# Design review: a minibinder for a Thioclava globin

The target is a globin domain-containing protein from Thioclava, possibly just one domain of it. The site is mostly helical, with Leu30, Tyr31, Thr34 and Ile105 offering packing surface among charged residues such as Arg21, Asp27, Glu38 and Glu40.

Target sequence: MLDKGLTALIRDSYAKALLRRPCLLQDFYLYLLTRHPEMEPLFPRSIARQADKFAGALQLLLSYENAPEDLSRALRQLGRDHRGHGVRAEHYPAVIEALVATLAIQLGRDWTEAYETAWRRFLEFVSREMLAGASDEAA

Starting binder: SFKENLEYMEESLLEARRLAPEHAKLINKMLRKVYRMQRRVKKGKYTREEVADIAEEYLKTLQKAQ

The predicted pose of the binder on its target:
Amino acid sequence: MLDKGLTALIRDSYAKALLRRPCLLQDFYLYLLTRHPEMEPLFPRSIARQADKFAGALQLLLSYENAPEDLSRALRQLGRDHRGHGVRAEHYPAVIEALVATLAIQLGRDWTEAYETAWRRFLEFVSREMLAGASDEAA
Amino acid sequence: SFKENLEYMEESLLEARRLAPEHAKLINKMLRKVYRMQRRVKKGKYTREEVADIAEEYLKTLQKAQ
């Protein structure tokens, strides 16, 4: 369950990074796919289109701040959809590492341990819920 | 592909140089690394370490050129 303090740190750091670099999420996908070229078939669209979809998904997930059951349900469906497109469990840590690294580099001296902890906790929760959703349909 | 990712880096750096000419020296240094890597990719002669390094250097260059 996301708490209010964690969500605030995510929104604050994300807003700062986007203000400095509007193409932040395109840089994230560039970083991810350059380091993990085996993941490229999972992202058949252009980096710009993939970044737009990620931004929308992130904003949607954050909008469930006060609706944890709705968030869990949305994440489990998202996990089922990604399994259908070939996403596997080992791909989630690569995404987490790449996004955290991109944010950390972009914020530089303004990147804090609190920001990193919040992002890692959020993304690990997202990963766990998506994997749980991906497993439910097999039963 | 890594080739397409290098093209993205090049385009982004050129746009950054246009928008921030005061950072041209920093950006040109990174562009030279991208051009060198593009030539190495064409010859099939690059390493996993070089791939990891160039992505990180690219991000740091853009951050410094703000």

The 66-residue binder meets the site through helices 1 and 3, and every mutation is made in the binder. All structures and outcomes here are computed predictions, not measurements.

## 1. Leu62→Gln

For this binder, Leu62→Gln is predicted to be roughly binding-neutral. The helix 3 leucine only grazes target Arg21 and Asp27. Glutamine packs against Arg21, but binder Ser12 loses its hydrogen bond to that arginine, perhaps cancelling the benefit. Leucine stays.

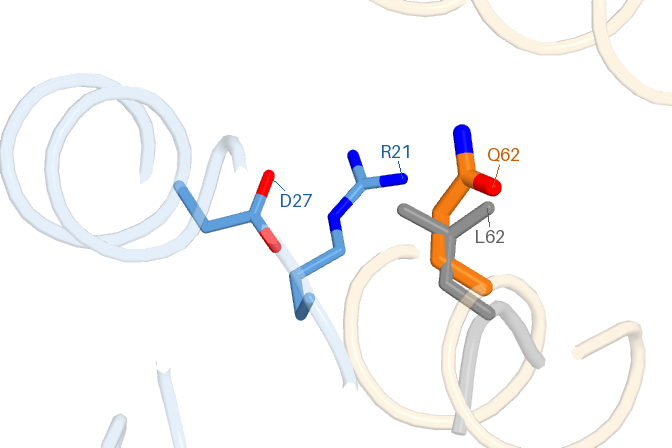
Leu62→Gln beside Arg21 and Asp27, with the old side chain gray, the new one orange and target residues blue. The close-ups each come from a single predicted structure, whose polar contacts are dashed; the text goes by what most predictions agree on, which may be fewer bonds.

## 2. Leu59→His

With Leu59→His, the predicted interface is far worse than that of the running best. Leucine, on helix 3, rests against target Asp27, Tyr31 and Ile105. A polar ring probably suits this largely nonpolar spot poorly, though the variant has no reliable pose to inspect.

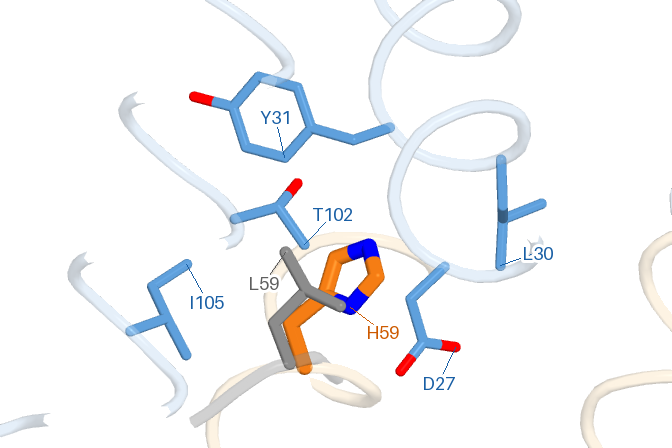
Leu59→His with target Asp27, Tyr31 and Ile105.

## 3. Gln63→Leu

With Gln63→Leu, predicted affinity falls. Glutamine, late in helix 3, lies against target Gln106, and the variant cannot be placed with confidence. An amide may be the better neighbour for another amide.

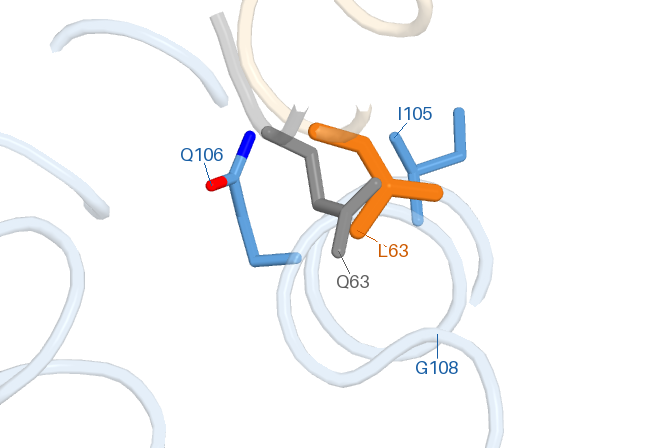
Gln63→Leu with target Ile105 and Gln106.

## 4. Ala52→Ser + Gln66→Trp

The computed verdict on Ala52→Ser + Gln66→Trp is a loss. Ala52, on helix 3, brushes target Arg35, while terminal Gln66 touches target Arg20 and hydrogen-bonds to Gln106. Tryptophan may forfeit that bond, but the pose is uncertain and neither mutation can be singled out.

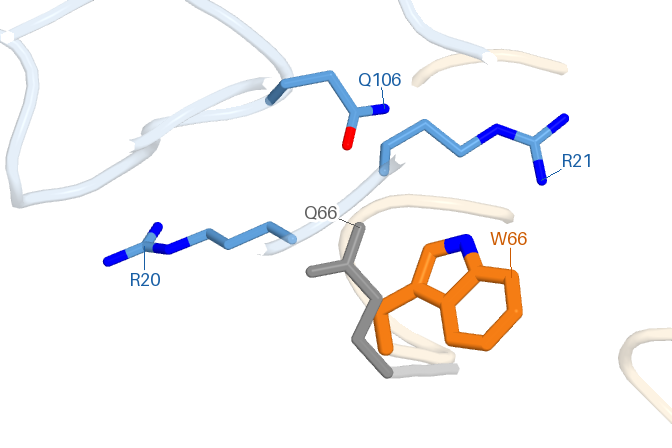
Gln66→Trp with target Arg20, Arg21 and Gln106.

## 5. Phe2→Tyr + Val41→Ile

After Phe2→Tyr + Val41→Ile, predicted affinity is much higher. On helix 1, tyrosine keeps phenylalanine's contact with target Thr34 and also reaches Pro37, a good partner for an aromatic ring. Position 41, on helix 2, has no lasting target contact before or after.

Binder Tyr8 gains a hydrogen bond to target Asp27, and binder Arg48 now packs on target Pro37 and bonds to the Arg35 backbone. The credit belongs to the pair, and both join the running best.

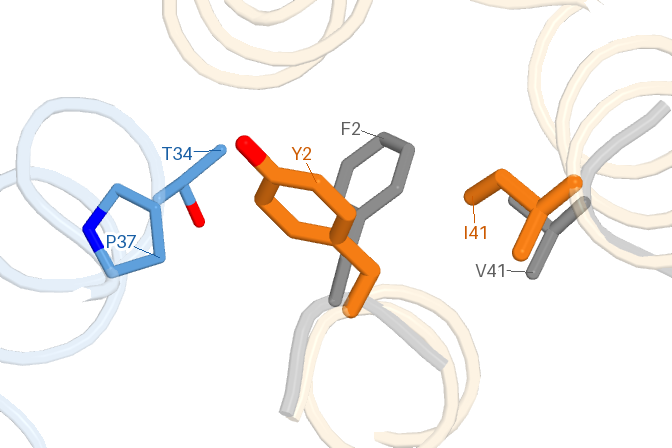
Phe2→Tyr + Val41→Ile, with target Thr34 and Pro37.

## 6. Lys45→Arg

Lys45→Arg is expected to leave binding about the same. This loop position keeps its positive charge, and neither side chain steadily touches the target. Lysine stays.

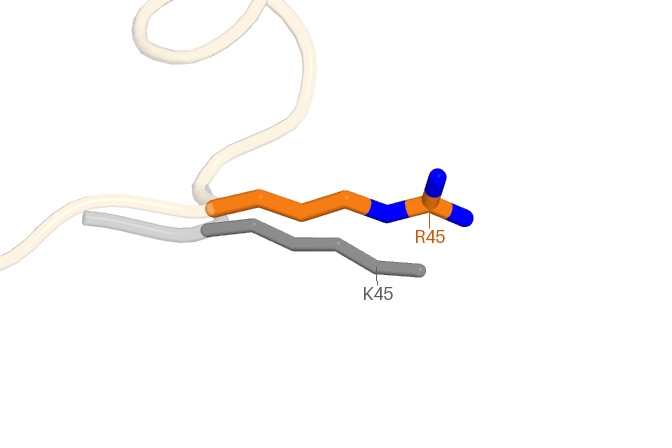
Lys45→Arg, with no target residue close enough to draw.

## 7. Tyr8→Phe + Tyr58→Leu

The interface modelled for Tyr8→Phe + Tyr58→Leu is far worse than that of the running best. Both tyrosines pack on target Leu30 and hydrogen-bond to Asp27. Tyr8 also touches target Gln26, and Tyr58 bonds to Arg21. No dependable pose emerges. Removing both hydroxyls plausibly undoes this network, though their separate shares are unknown.

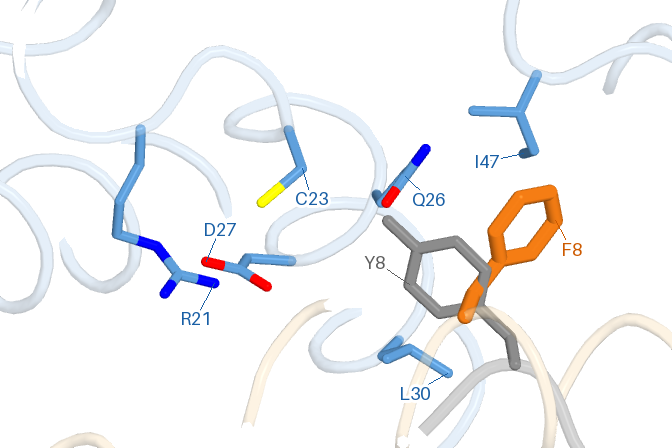
Tyr8→Phe with target Gln26, Asp27 and Leu30.

## 8. Glu56→Gln

With Glu56→Gln, computed affinity drops. The helix 3 glutamate packs on target Tyr31, whereas glutamine only skims Tyr31 and Ile105. Binder Lys60 also leaves target Ile105. The charge may help position these side chains.

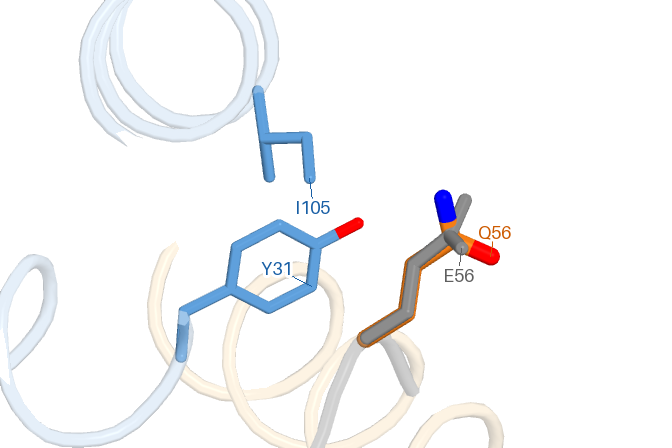
Glu56→Gln with target Tyr31 and Ile105.

## 9. Val51→His

Val51→His comes out as a large predicted loss. Both residues pack on target Thr34 from helix 3, and binder Ala55 even gains contact with target Tyr31. The contacts do not explain the loss; histidine may be too large or polar here.

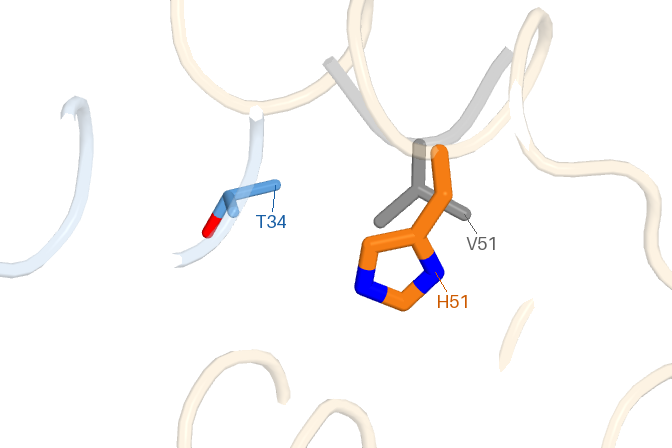
Val51→His with target Thr34.

## 10. Asn5→Val + Lys60→Val

After Asn5→Val + Lys60→Val, predicted affinity is much lower. Valine at 5 still touches target Leu30 but cannot make asparagine's hydrogen bond to Thr34. Valine at 60 scarcely reaches target Ile105, where the longer lysine packs. Binder Tyr8 also loses its bond to target Asp27. Either mutation could be responsible.

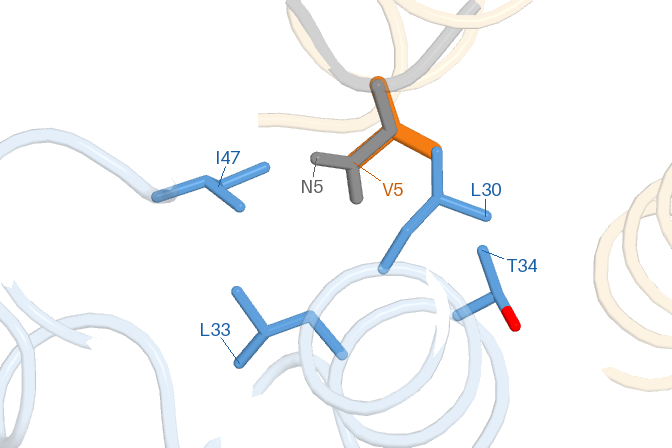
Asn5→Val with target Leu30 and Thr34.

## 11. Leu59→His + Lys60→Gln

Leu59→His + Lys60→Gln is predicted to hinder binding severely. Both original residues pack on target Ile105, and the variant finds no trustworthy pose. Histidine alone fares similarly in round 2, so glutamine offers no evident rescue.

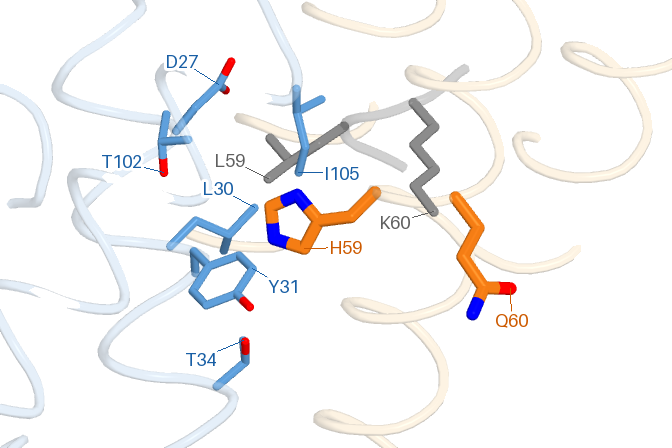
Leu59→His + Lys60→Gln with target Asp27, Tyr31 and Ile105.

## 12. Val51→Thr

For Val51→Thr, the computed interface is far worse than that of the running best. Threonine matches valine's shape and still touches target Thr34, while binder Ala55 gains target Tyr31. However, both binder Tyr8 and Tyr58 lose their bonds to target Asp27, and Tyr58 loses its bond to Arg21. Together with round 9, this suggests that position 51 needs a nonpolar side chain.

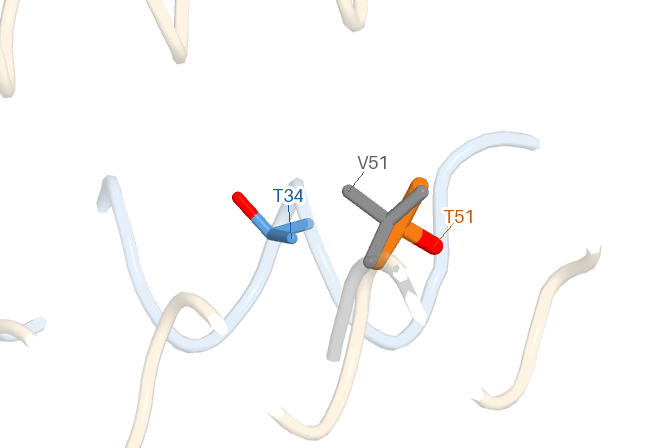
Val51→Thr with target Thr34.

## 13. Leu62→Ile

With Leu62→Ile, predicted affinity rises. Isoleucine packs against target Arg21, which leucine hardly reaches. Glutamine makes that contact too, so the advantage may lie in making it while binder Ser12 keeps its hydrogen bond. Ile62 is carried forward.

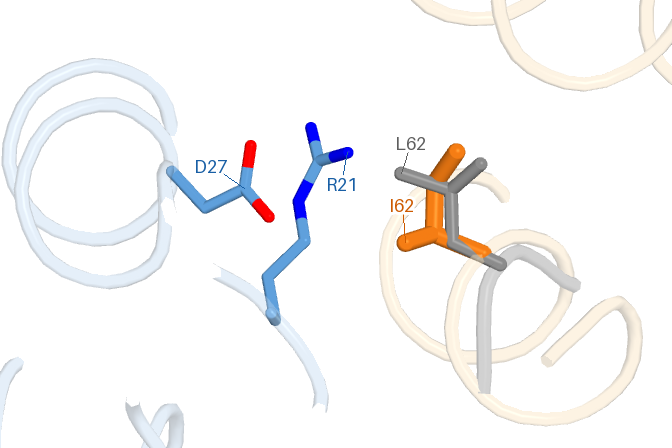
Leu62→Ile with target Arg21 and Asp27.

## 14. Ser12→Tyr + Arg48→Asn

The computed verdict on Ser12→Tyr + Arg48→Asn is a large loss. Tyrosine trades serine's hydrogen bond to target Arg21 for packing on Cys23. The short, neutral asparagine gives up arginine's salt bridge to target Glu38 and only grazes Thr34 and Pro37.

Binder Asn5 and Tyr58 also lose bonds to target Thr34 and Asp27, respectively. New packing elsewhere apparently does not compensate, and the blame cannot be divided.

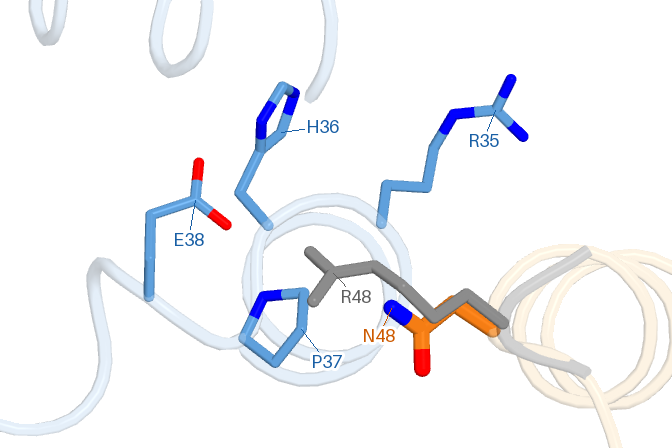
Arg48→Asn with target Arg35, Pro37 and Glu38.

## 15. Met37→Leu

After Met37→Leu, modelled affinity is lower. Neither residue steadily contacts the target from helix 2. Yet binder Tyr8 and Tyr58 both release target Asp27, with Tyr8 bonding to Gln26 instead. A change in packing within the binder may shift its binding helices.

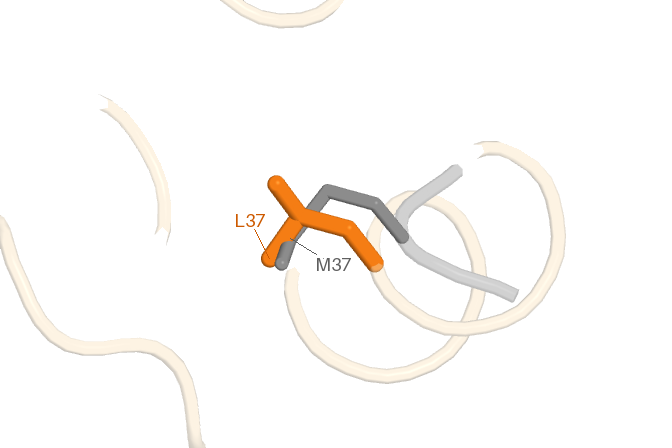
Met37→Leu, with no target residue close enough to draw.

## 16. Ser1→Arg

Ser1→Arg is predicted to hinder binding sharply. The N-terminal serine hydrogen-bonds through its backbone to target Glu40. Arginine merely rests against Glu40, forming no salt bridge despite the opposite charge. The lost backbone bond may be the cost.

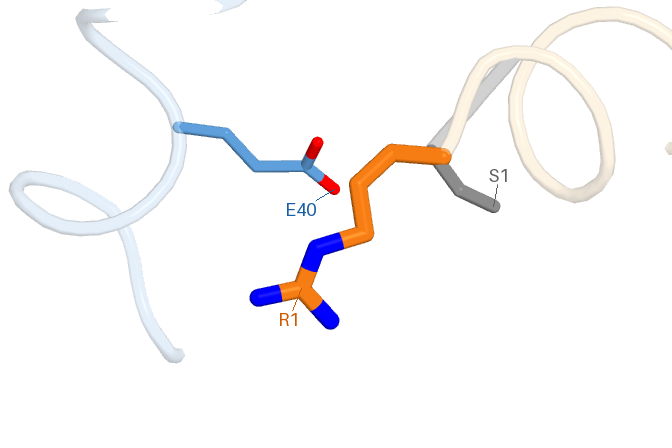
Ser1→Arg with target Glu40.

## 17. Leu59→Arg

With Leu59→Arg, the predicted interface is far worse than that of the running best. Target Asp27 is a possible charge partner, yet no convincing pose results. Like histidine, arginine probably cannot replace leucine's nonpolar packing against target Tyr31 and Ile105.

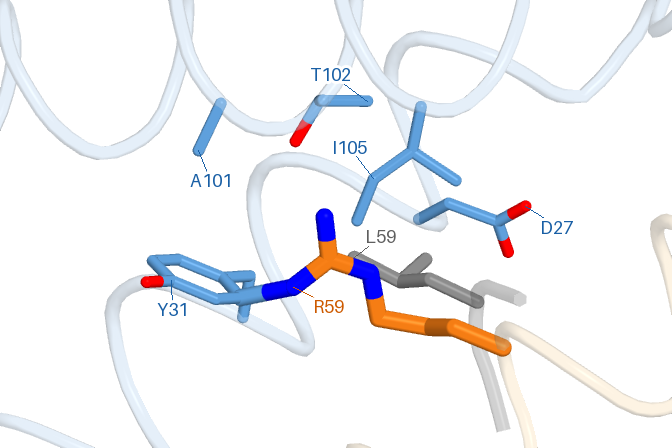
Leu59→Arg with target Asp27, Tyr31 and Ile105.

## 18. Ala52→Tyr

With Ala52→Tyr, expected affinity falls steeply. Alanine by now packs on target Arg35. Tyrosine keeps that contact, adds Thr34 and bonds to the Arg35 backbone, but binder Arg48 loses both its packing on target Pro37 and its salt bridge to Glu38. The ring seems to displace a more valuable neighbour.

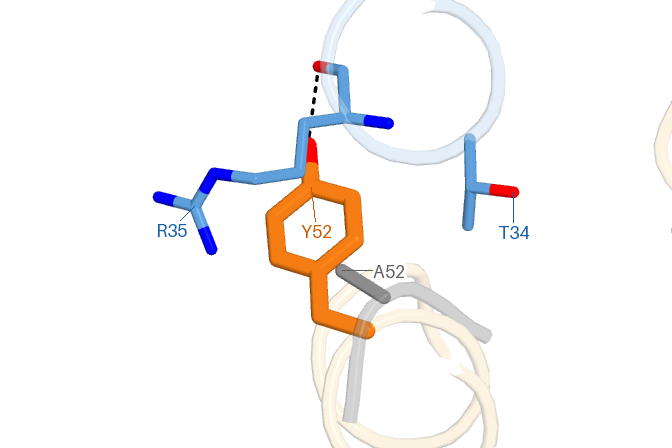
Ala52→Tyr with target Thr34 and Arg35.

## 19. Ile54→Leu

Ile54→Leu comes out as a predicted gain. Neither side chain holds a target contact, so the effect is presumably indirect, through the seating of helix 3. Binder Tyr8 gains a hydrogen bond to target Arg21, binder Ala55 packs on target Leu30, and binder Asn5 trades its bond to target Thr34 for packing. Leu54 is kept.

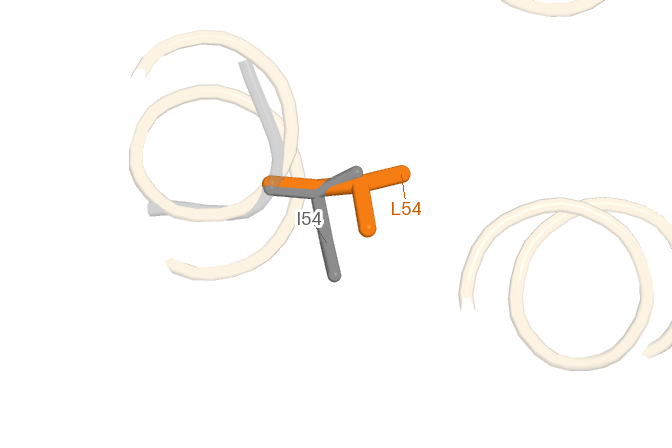
Ile54→Leu, with no target residue close enough to draw.

## The best design

The best design carries Phe2→Tyr + Val41→Ile + Leu62→Ile + Ile54→Leu. Its interface is confidently modelled, and its predicted binding is far better than that of the start.

Final binder: SYKENLEYMEESLLEARRLAPEHAKLINKMLRKVYRMQRRIKKGKYTREEVADLAEEYLKTIQKAQ

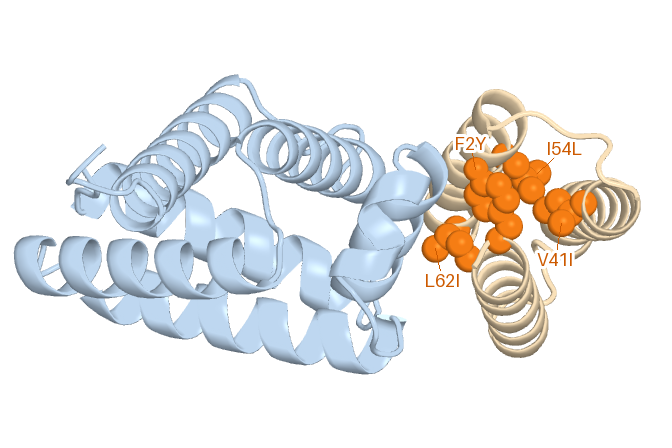
The final complex, with the target pale blue, the binder pale orange and the changed side chains as orange spheres.

## What this target wants

The predictions favor nonpolar packing flanked by well-placed polar contacts. That means valine at binder position 51 against target Thr34, leucine at 59 against target Tyr31 and Ile105, and isoleucine at 62 against target Arg21. Binder Tyr8 and Tyr58 cover target Leu30 while bonding to Arg21 and Asp27, and several predicted losses coincide with broken bonds to Asp27.

Around the edge, they favor binder Ser1 at target Glu40, Glu56 at target Tyr31 and Gln63 at target Gln106. Binder Tyr2 at target Pro37, Ser12 at target Arg21 and Arg48 at target Glu38 also look useful, though each is tested only in a pair.

They disfavor polar residues at binder positions 51 and 59, a bulky ring at 52, and arginines added simply because an acid is nearby. Positions off the interface deserve care too: the predictions prefer methionine at 37 and leucine at 54, although neither steadily touches the target.